# Designing a minibinder against a ricin B lectin domain

The target is a ricin B lectin domain-containing protein from Actinoplanes.

Target sequence: MPRLPRVLAALVAGTTAFAPVPAPPPLHQGRVFTKADDTRCLTGGAVGALLSVRACDDQTPGQRWYQASTGALYNGLNCIRAEGALVRVAACNGGDPAQDWWFIEEIRSGRYGPCLTDEGDGTVRLQPCTWTLNQKWISSS

Starting minibinder: MEELREFINSLNSENLSAEELKERAEELVEAMASAPEDDYYYKLFKIAYKEFKKAKSEKRMRALAVEMAELYYHYLQSQ

Predicted complex (target, then binder):
Amino acid sequence: MPRLPRVLAALVAGTTAFAPVPAPPPLHQGRVFTKADDTRCLTGGAVGALLSVRACDDQTPGQRWYQASTGALYNGLNCIRAEGALVRVAACNGGDPAQDWWFIEEIRSGRYGPCLTDEGDGTVRLQPCTWTLNQKWISSS
Amino acid sequence: MEELREFINSLNSENLSAEELKERAEELVEAMASAPEDDYYYKLFKIAYKEFKKAKSEKRMRALAVEMAELYYHYLQSQ
Repeated sequence: MPRLPRVLAALVAGTTAFAPVPAPPPLHQGRVFTKADDTRCLTGGAVGALLSVRACDDQTPGQRWYQASTGALYNGLNCIRAEGALVRVAACNGGDPAQDWWFIEEIRSGRYGPCLTDEGDGTVRLQPCTWTLNQKWISSS
Repeated sequence: MEELREFINSLNSENLSAEELKERAEELVEAMASAPEDDYYYKLFKIAYKEFKKAKSEKRMRALAVEMAELYYHYLQSQ
């Protein structure tokens, strides 16, 4: 059995129909900040911490992110969880729909849910999506 | 890396059984066996594998196998 991967099956499966093979979503990782201000980073921390935006700084814990294809958003080795309009760091739990995030540009709680918003005062909240720059997030890895 | 990308695509596009998904996950575990214990992608990989072993549906097993493969990809890119 080959060690990795089964190359030929993937190529054939994608070529016979007009419908495209679904691409995996892009991965976001590293620092995360809005298009409005790349000097302040999305910041978590220990389990229970509220998400905030703080100055981007390698000495500040809780500024390392990884978007998993499962919908989890890792903050360090933990995940984040929606709690109404607040978002907290939590132990990762894939069965919890409040830990399912959709991050293209907006970071949505669930595919159709509200948008993570930089409120401008260091706080972060889930709000109706307005497509403004303070709801459009980028990662830098 | 193209072989790994195609591996990931096959996980998404094929109707793999639970047994086939377990085989693919074990290939990834073997591929990561030499990673340093303090590597961030390896730490996340181990978390994903723990969730994979607990998964109760083929849909969730598939999603976790894809996550494991993507973490292996990022580990390789970071070397």

All structures and binding effects here are computed predictions, not experimental measurements.

## Helices 2 and 4

Round 1: What do R24H in helix 2 and E70N in helix 4 do together?

Result: The pair outperforms the starting design in silico and becomes the incumbent. Neither residue 24 holds a steady target contact. Binder Glu70 hydrogen-bonds to target Ser69, whereas Asn70 only grazes it. The pose shifts, and binder Glu67 moves its hydrogen bonds from target Thr70 and Tyr74 to Tyr66 and the Ser69 backbone. Neither substitution can be credited alone.

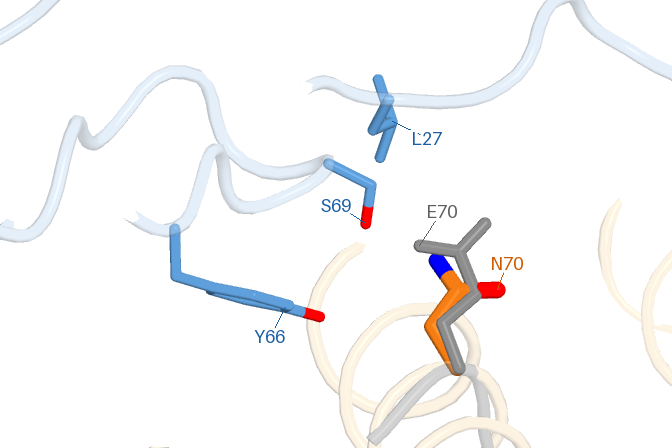
E70N near target Leu27, Tyr66 and Ser69, with the old side chain gray, the new one orange and target residues blue. Here and below, any dashes link polar atoms that lie close in one sampled model; the text follows the consensus of the predictions, so the two can differ.

## Helix 3 and the patch around target Tyr66

Round 2: Can leucine replace tyrosine in Y41L?

Result: The score is about level, so the incumbent stays. In a shifted pose, Leu41 still packs against target Tyr66 but loses the tyrosine's hydrogen bond to Gln29, suggesting that bond is dispensable.

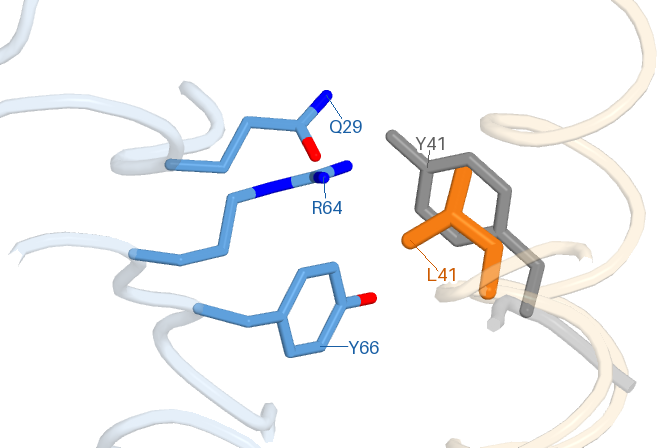
Y41L with target Gln29, Arg64 and Tyr66.

Round 3: How does a charge fare at L44R?

Result: The calculation strongly disfavors it. Binder Leu44 nestles against target Tyr66, Tyr74 and Leu77, while the arginine variant has no reliable pose. This hydrophobic patch probably accommodates a long, charged side chain poorly.

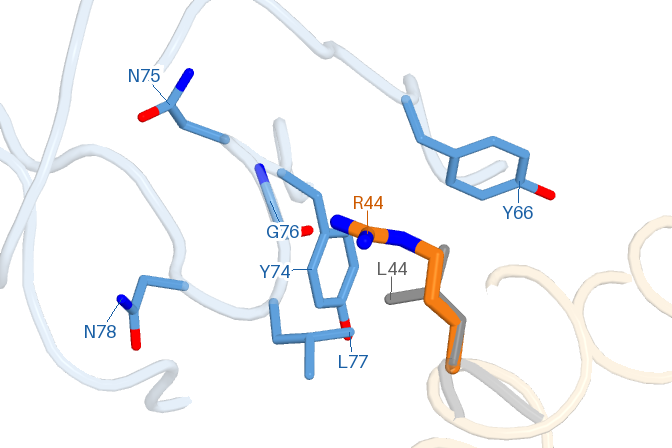
L44R laid onto the earlier pose, near target Tyr66, Tyr74 and Leu77.

Round 4: What about Y40K, one turn away?

Result: It is far inferior by the score. Binder Tyr40 lies against target Arg64, Tyr66, Gly76 and Leu77 and hydrogen-bonds to the Gly76 backbone. With lysine, the binder cannot be placed confidently. Losing the broad ring is a plausible cause, perhaps compounded by positive charge near Arg64.

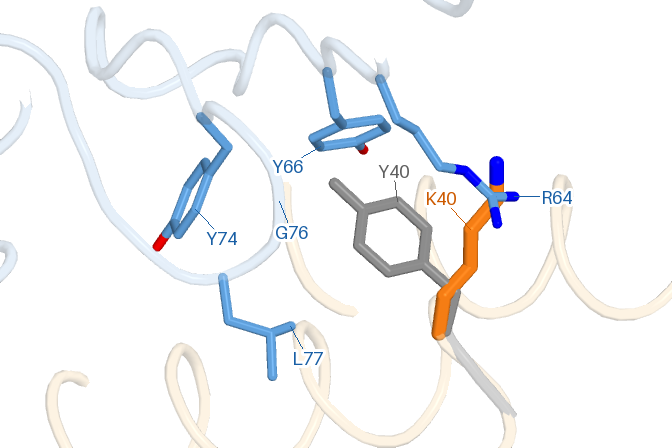
Y40K laid onto the earlier pose, near target Arg64, Tyr66, Gly76 and Leu77.

## The target's N-terminus and the flanking helices

Round 5: Does shortening a helix 2 acid with E27D matter?

Result: It ties with the incumbent in silico and is not kept. Binder Glu27 has no persistent partner, while Asp27 forms a salt bridge with target Arg3 and touches Leu4. An exposed ion pair competes with water, which may explain why it adds so little.

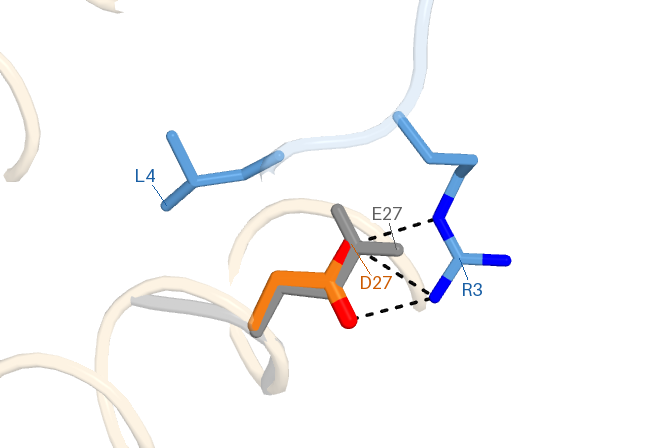
E27D with target Arg3 and Leu4.

Round 6: What does adding a hydroxyl to helix 1 with F7Y do?

Result: The calculation favors it, making this the new incumbent. Binder Phe7 only skims target Ala10 and Val12, but Tyr7 lies along Pro2, Arg3, Leu4 and Pro5. Binder Ser10 and Glu14 also reach target Pro2. Aromatic rings pair well with prolines, so better packing of this segment may explain the gain.

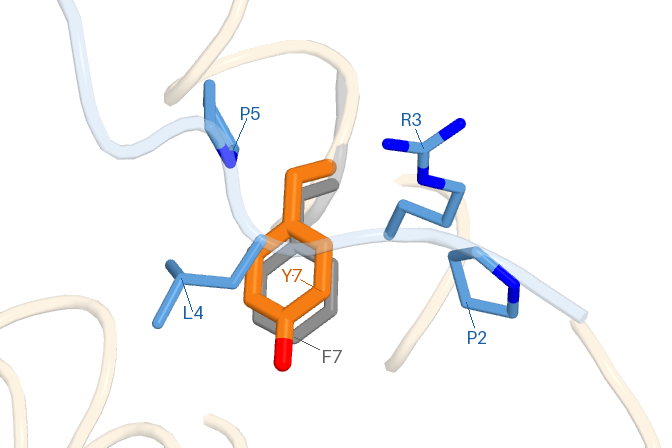
F7Y with target Pro2, Arg3, Leu4 and Pro5.

Round 7: Can lysine stand in on helix 4 with H74K?

Result: The variant underperforms in silico. Binder His74 hydrogen-bonds to target Gln29 and rests against Tyr66, whereas lysine hardly reaches either. A compact polar ring seems to fit better than a flexible chain.

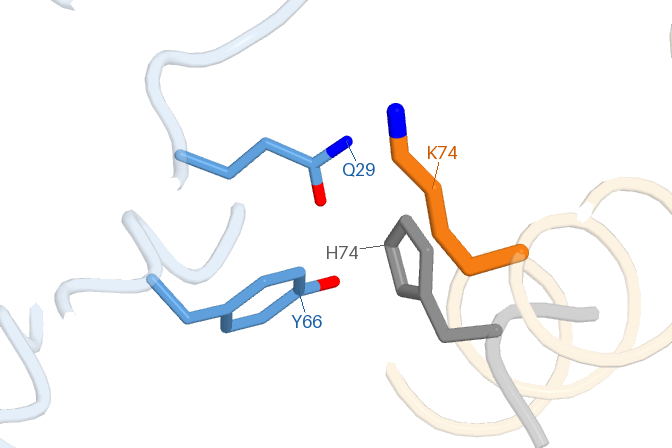
H74K with target Gln29 and Tyr66.

Round 8: How do Y7N and A31E, in helices 1 and 2, fare together?

Result: They are inferior to the incumbent by the score. The pose shifts, and binder Asn7 touches target Val12 instead of the Pro2 to Pro5 stretch. Residue 31 is marginal either way, brushing target Leu4 and Arg6 as alanine and Pro5 as glutamate. Losing the ring is a likely cause, though the pairing leaves that unproven.

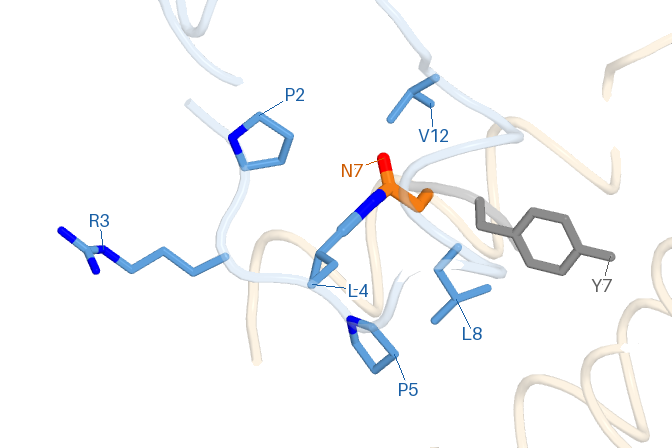
Y7N with target Pro2 to Pro5, Leu8 and Val12.

## The helical face and its edges

Round 9: Is there room on helix 4 for V66L?

Result: This substitution is heavily disfavored by the calculation. Valine and leucine both make only glancing contact with target Ser69, and binder Leu64 loses touch with target Thr70. Such small changes do not explain the size of the drop.

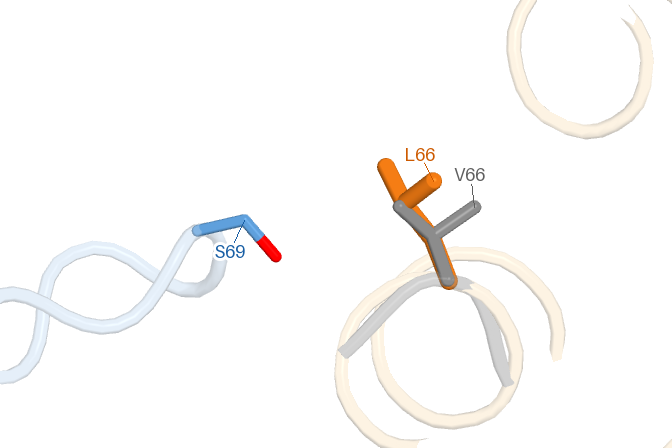
V66L with target Ser69.

Round 10: What happens with E30K in helix 2 and I47V in helix 3?

Result: Together they underperform badly in silico. Binder Glu30 forms a salt bridge with target Arg6, which Lys30 cannot. Ile47 grazes target Tyr74 and Leu77, while Val47 packs against Tyr74. The charge reversal may be costly, but its effect cannot be separated from the valine's.

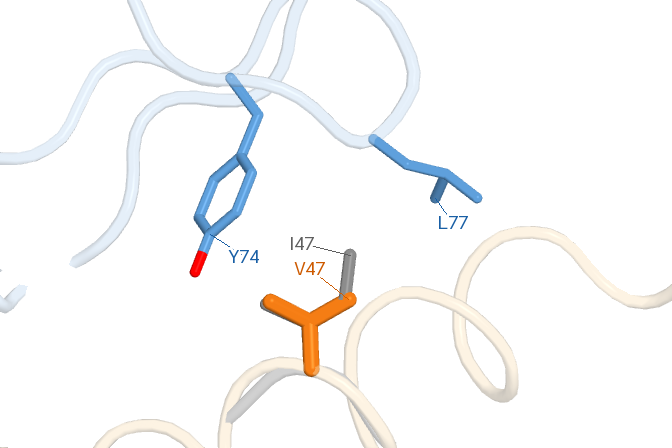
I47V with target Tyr74 and Leu77.

Round 11: Will an aliphatic side chain serve in Y40L?

Result: By the score, it is much inferior. Of the tyrosine's target partners, Leu40 keeps only Leu77, and the hydrogen bond to the Gly76 backbone disappears. Hydrophobicity alone appears insufficient here.

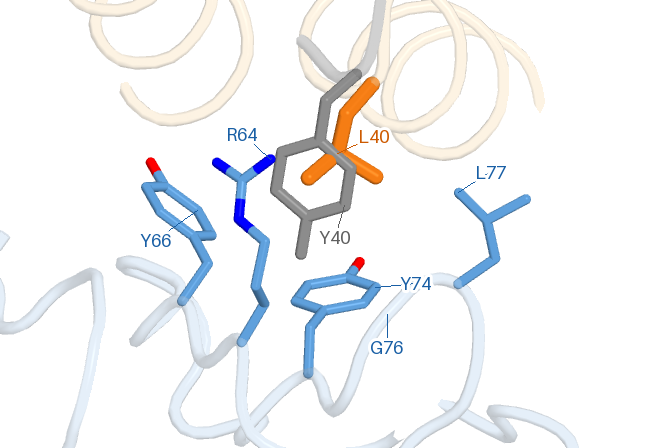
Y40L with target Arg64, Tyr66, Tyr74, Gly76 and Leu77.

Round 12: How does a ring fit at L44F?

Result: The calculation disfavors it by a wide margin. Phe44 meets the same target residues as leucine, Tyr66, Tyr74 and Leu77, but the pose shifts and binder Tyr40 loses its hold on target Gly76 and Tyr66. The bulkier side chain may displace its neighbor, so size seems to matter as well as polarity.

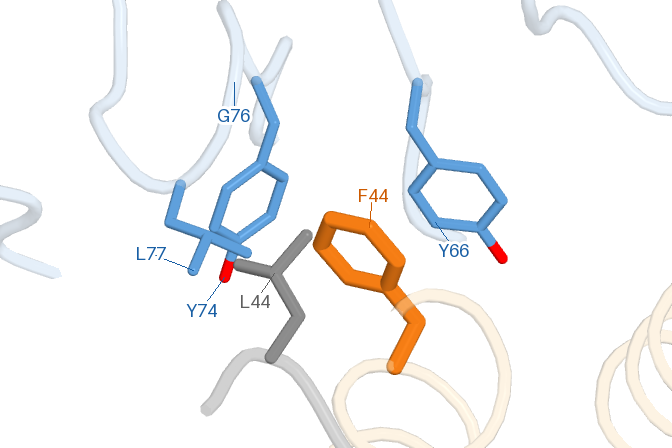
L44F with target Tyr66, Tyr74, Gly76 and Leu77.

Round 13: What does R60I do on helix 4?

Result: It underperforms severely in silico. Binder Arg60 reaches target Gly94, while isoleucine finds no lasting partner, and binder Tyr40 slips off target Tyr66. These modest losses hardly account for the outcome; a branched hydrophobic residue may simply suit this site poorly.

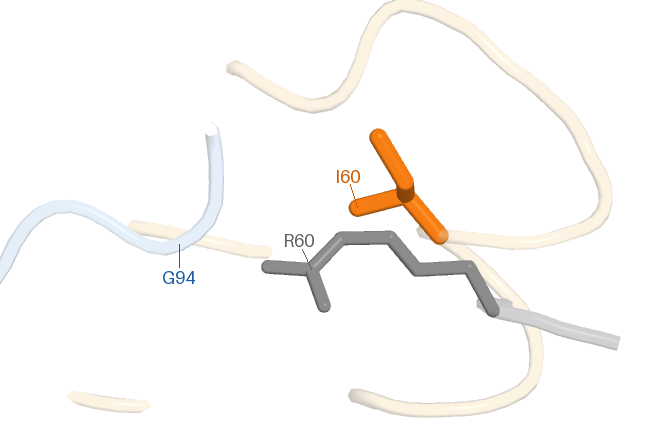
R60I with target Gly94.

Round 14: Can helix 2 spare an acid with E27A?

Result: The calculation has no real preference, and the incumbent stands. Binder Glu27 skims target Leu4 and Arg6, while alanine packs against Leu4 and helix 1 loses contact with target Pro5. As with aspartate, position 27 looks tolerant.

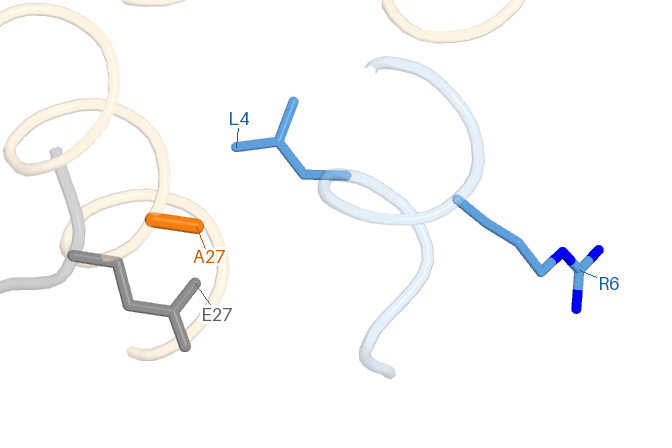
E27A with target Leu4 and Arg6.

Round 15: How do two nonpolar substitutions, Y40M and E67L, combine?

Result: The pair is far inferior by the score, and no dependable pose emerges. It removes both the binder's Tyr40 ring and Glu67, which hydrogen-bonds to target Tyr66 and Ser69. Either loss could be responsible.

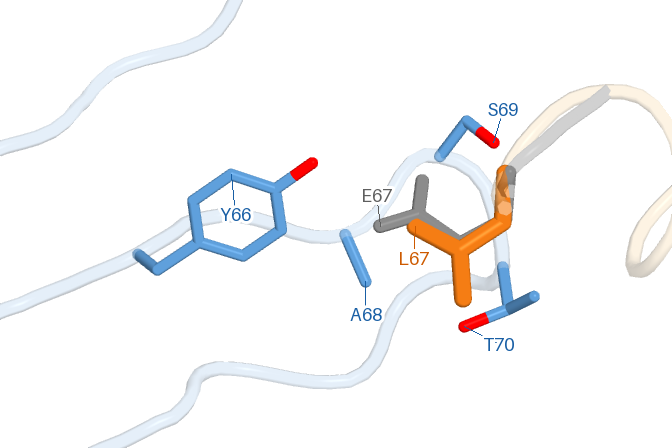
E67L laid onto the earlier pose, near target Tyr66, Ala68, Ser69 and Thr70.

Round 16: Does L76R, near the binder's C-terminus, make a difference?

Result: It performs about the same in silico and is not adopted. Neither side chain engages the target steadily. Binder Tyr40 loses contact with target Tyr66 here too, so that contact seems expendable.

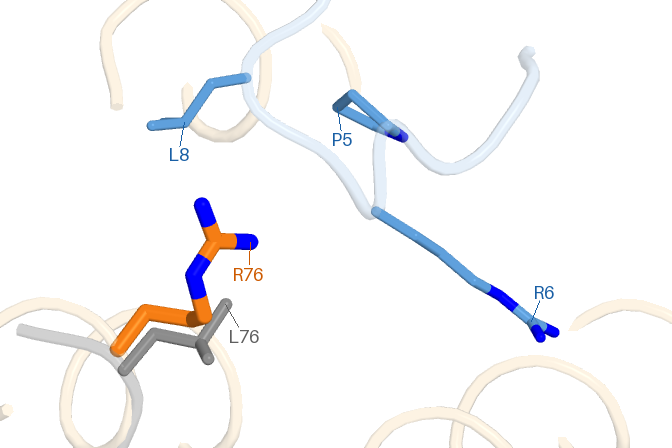
L76R with target Pro5, Arg6 and Leu8.

Round 17: What does a shorter acid do on helix 4 in E67D?

Result: The variant is superior by the score and takes over as incumbent. Like glutamate, Asp67 hydrogen-bonds to target Tyr66 and the Ser69 backbone. Binder Ala63 now packs against target Ser69 and Thr70, and binder Val66 against Ser69. The shorter chain may draw the helix closer to this loop, offsetting lost contacts between binder Tyr40 and Tyr41 and target Tyr66, and between binder Arg60 and target Gly94.

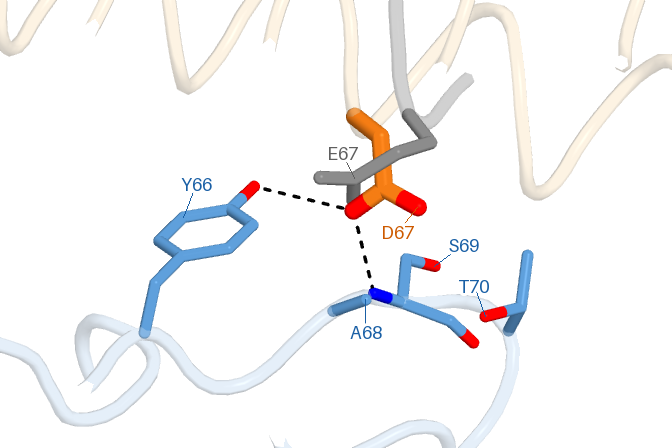
E67D with target Tyr66, Ala68, Ser69 and Thr70.

Round 18: How does helix 4 respond to L71P?

Result: The calculation sharply disfavors it. Proline touches target Tyr66 as leucine does, but the pose shifts and binder Asp67 and His74 lose their links to that tyrosine, despite new hydrogen bonds elsewhere. Lacking a backbone NH, proline probably distorts the helix.

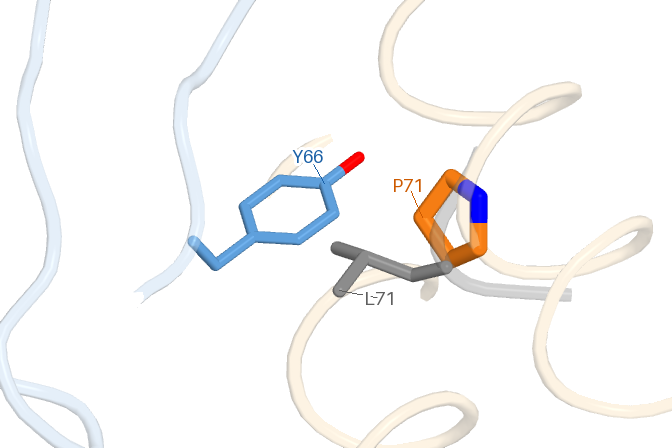
L71P with target Tyr66.

Round 19: Does a beta-branched side chain suit helix 3 in Y40I?

Result: It underperforms the incumbent greatly in silico. Ile40 retains target Leu77 but gives up Arg64 and Gly76, including the backbone hydrogen bond. A new hydrogen bond from binder Tyr41 to target Arg64 does not compensate. Every replacement tried at position 40 lacks tyrosine's ring and hydroxyl, and either may matter.

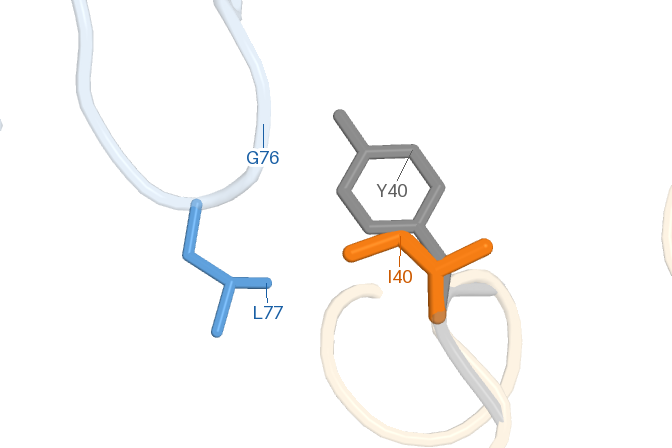
Y40I with target Gly76 and Leu77.

## The whole interface

The best design comes from round 17 and carries F7Y, R24H, E67D and E70N. It far outperforms the start in silico, with a confidently predicted interface in which binder His24 now hydrogen-bonds to the target's Pro2 backbone.

Final sequence: MEELREYINSLNSENLSAEELKEHAEELVEAMASAPEDDYYYKLFKIAYKEFKKAKSEKRMRALAVDMANLYYHYLQSQ

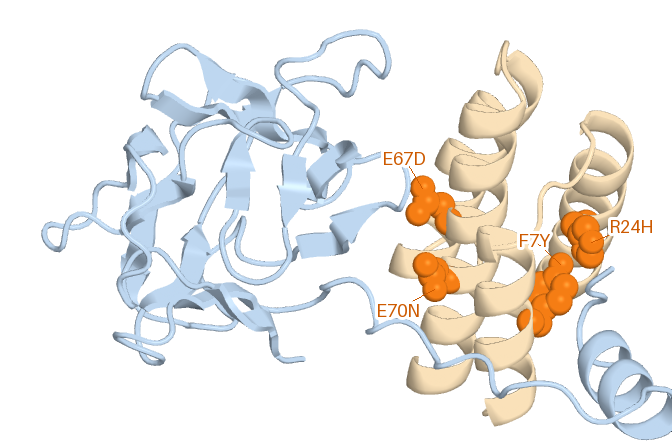
The final complex, with the target pale blue, the binder pale orange and side chains that differ from the start as orange spheres.

The predictions favor a helix 3 anchor with tyrosine at binder position 40, spanning target Arg64, Gly76 and Leu77, and leucine at 44, fitted against target Tyr66, Tyr74 and Leu77. On helix 4 they favor a short acid at 67 for target Tyr66 and Ser69, a helix-compatible hydrophobe such as leucine at 71, and histidine over lysine at 74. Tyrosine at binder position 7 suits the target's proline-rich N-terminus.

Binder positions 27, 41 and 76 tolerate the substitutions tried. The calculations argue against lysine or aliphatic residues at 40, arginine or extra bulk at 44, proline at 71, and the E30K and I47V pair. They also favor keeping binder Arg60 and Val66, for reasons the contacts leave unclear.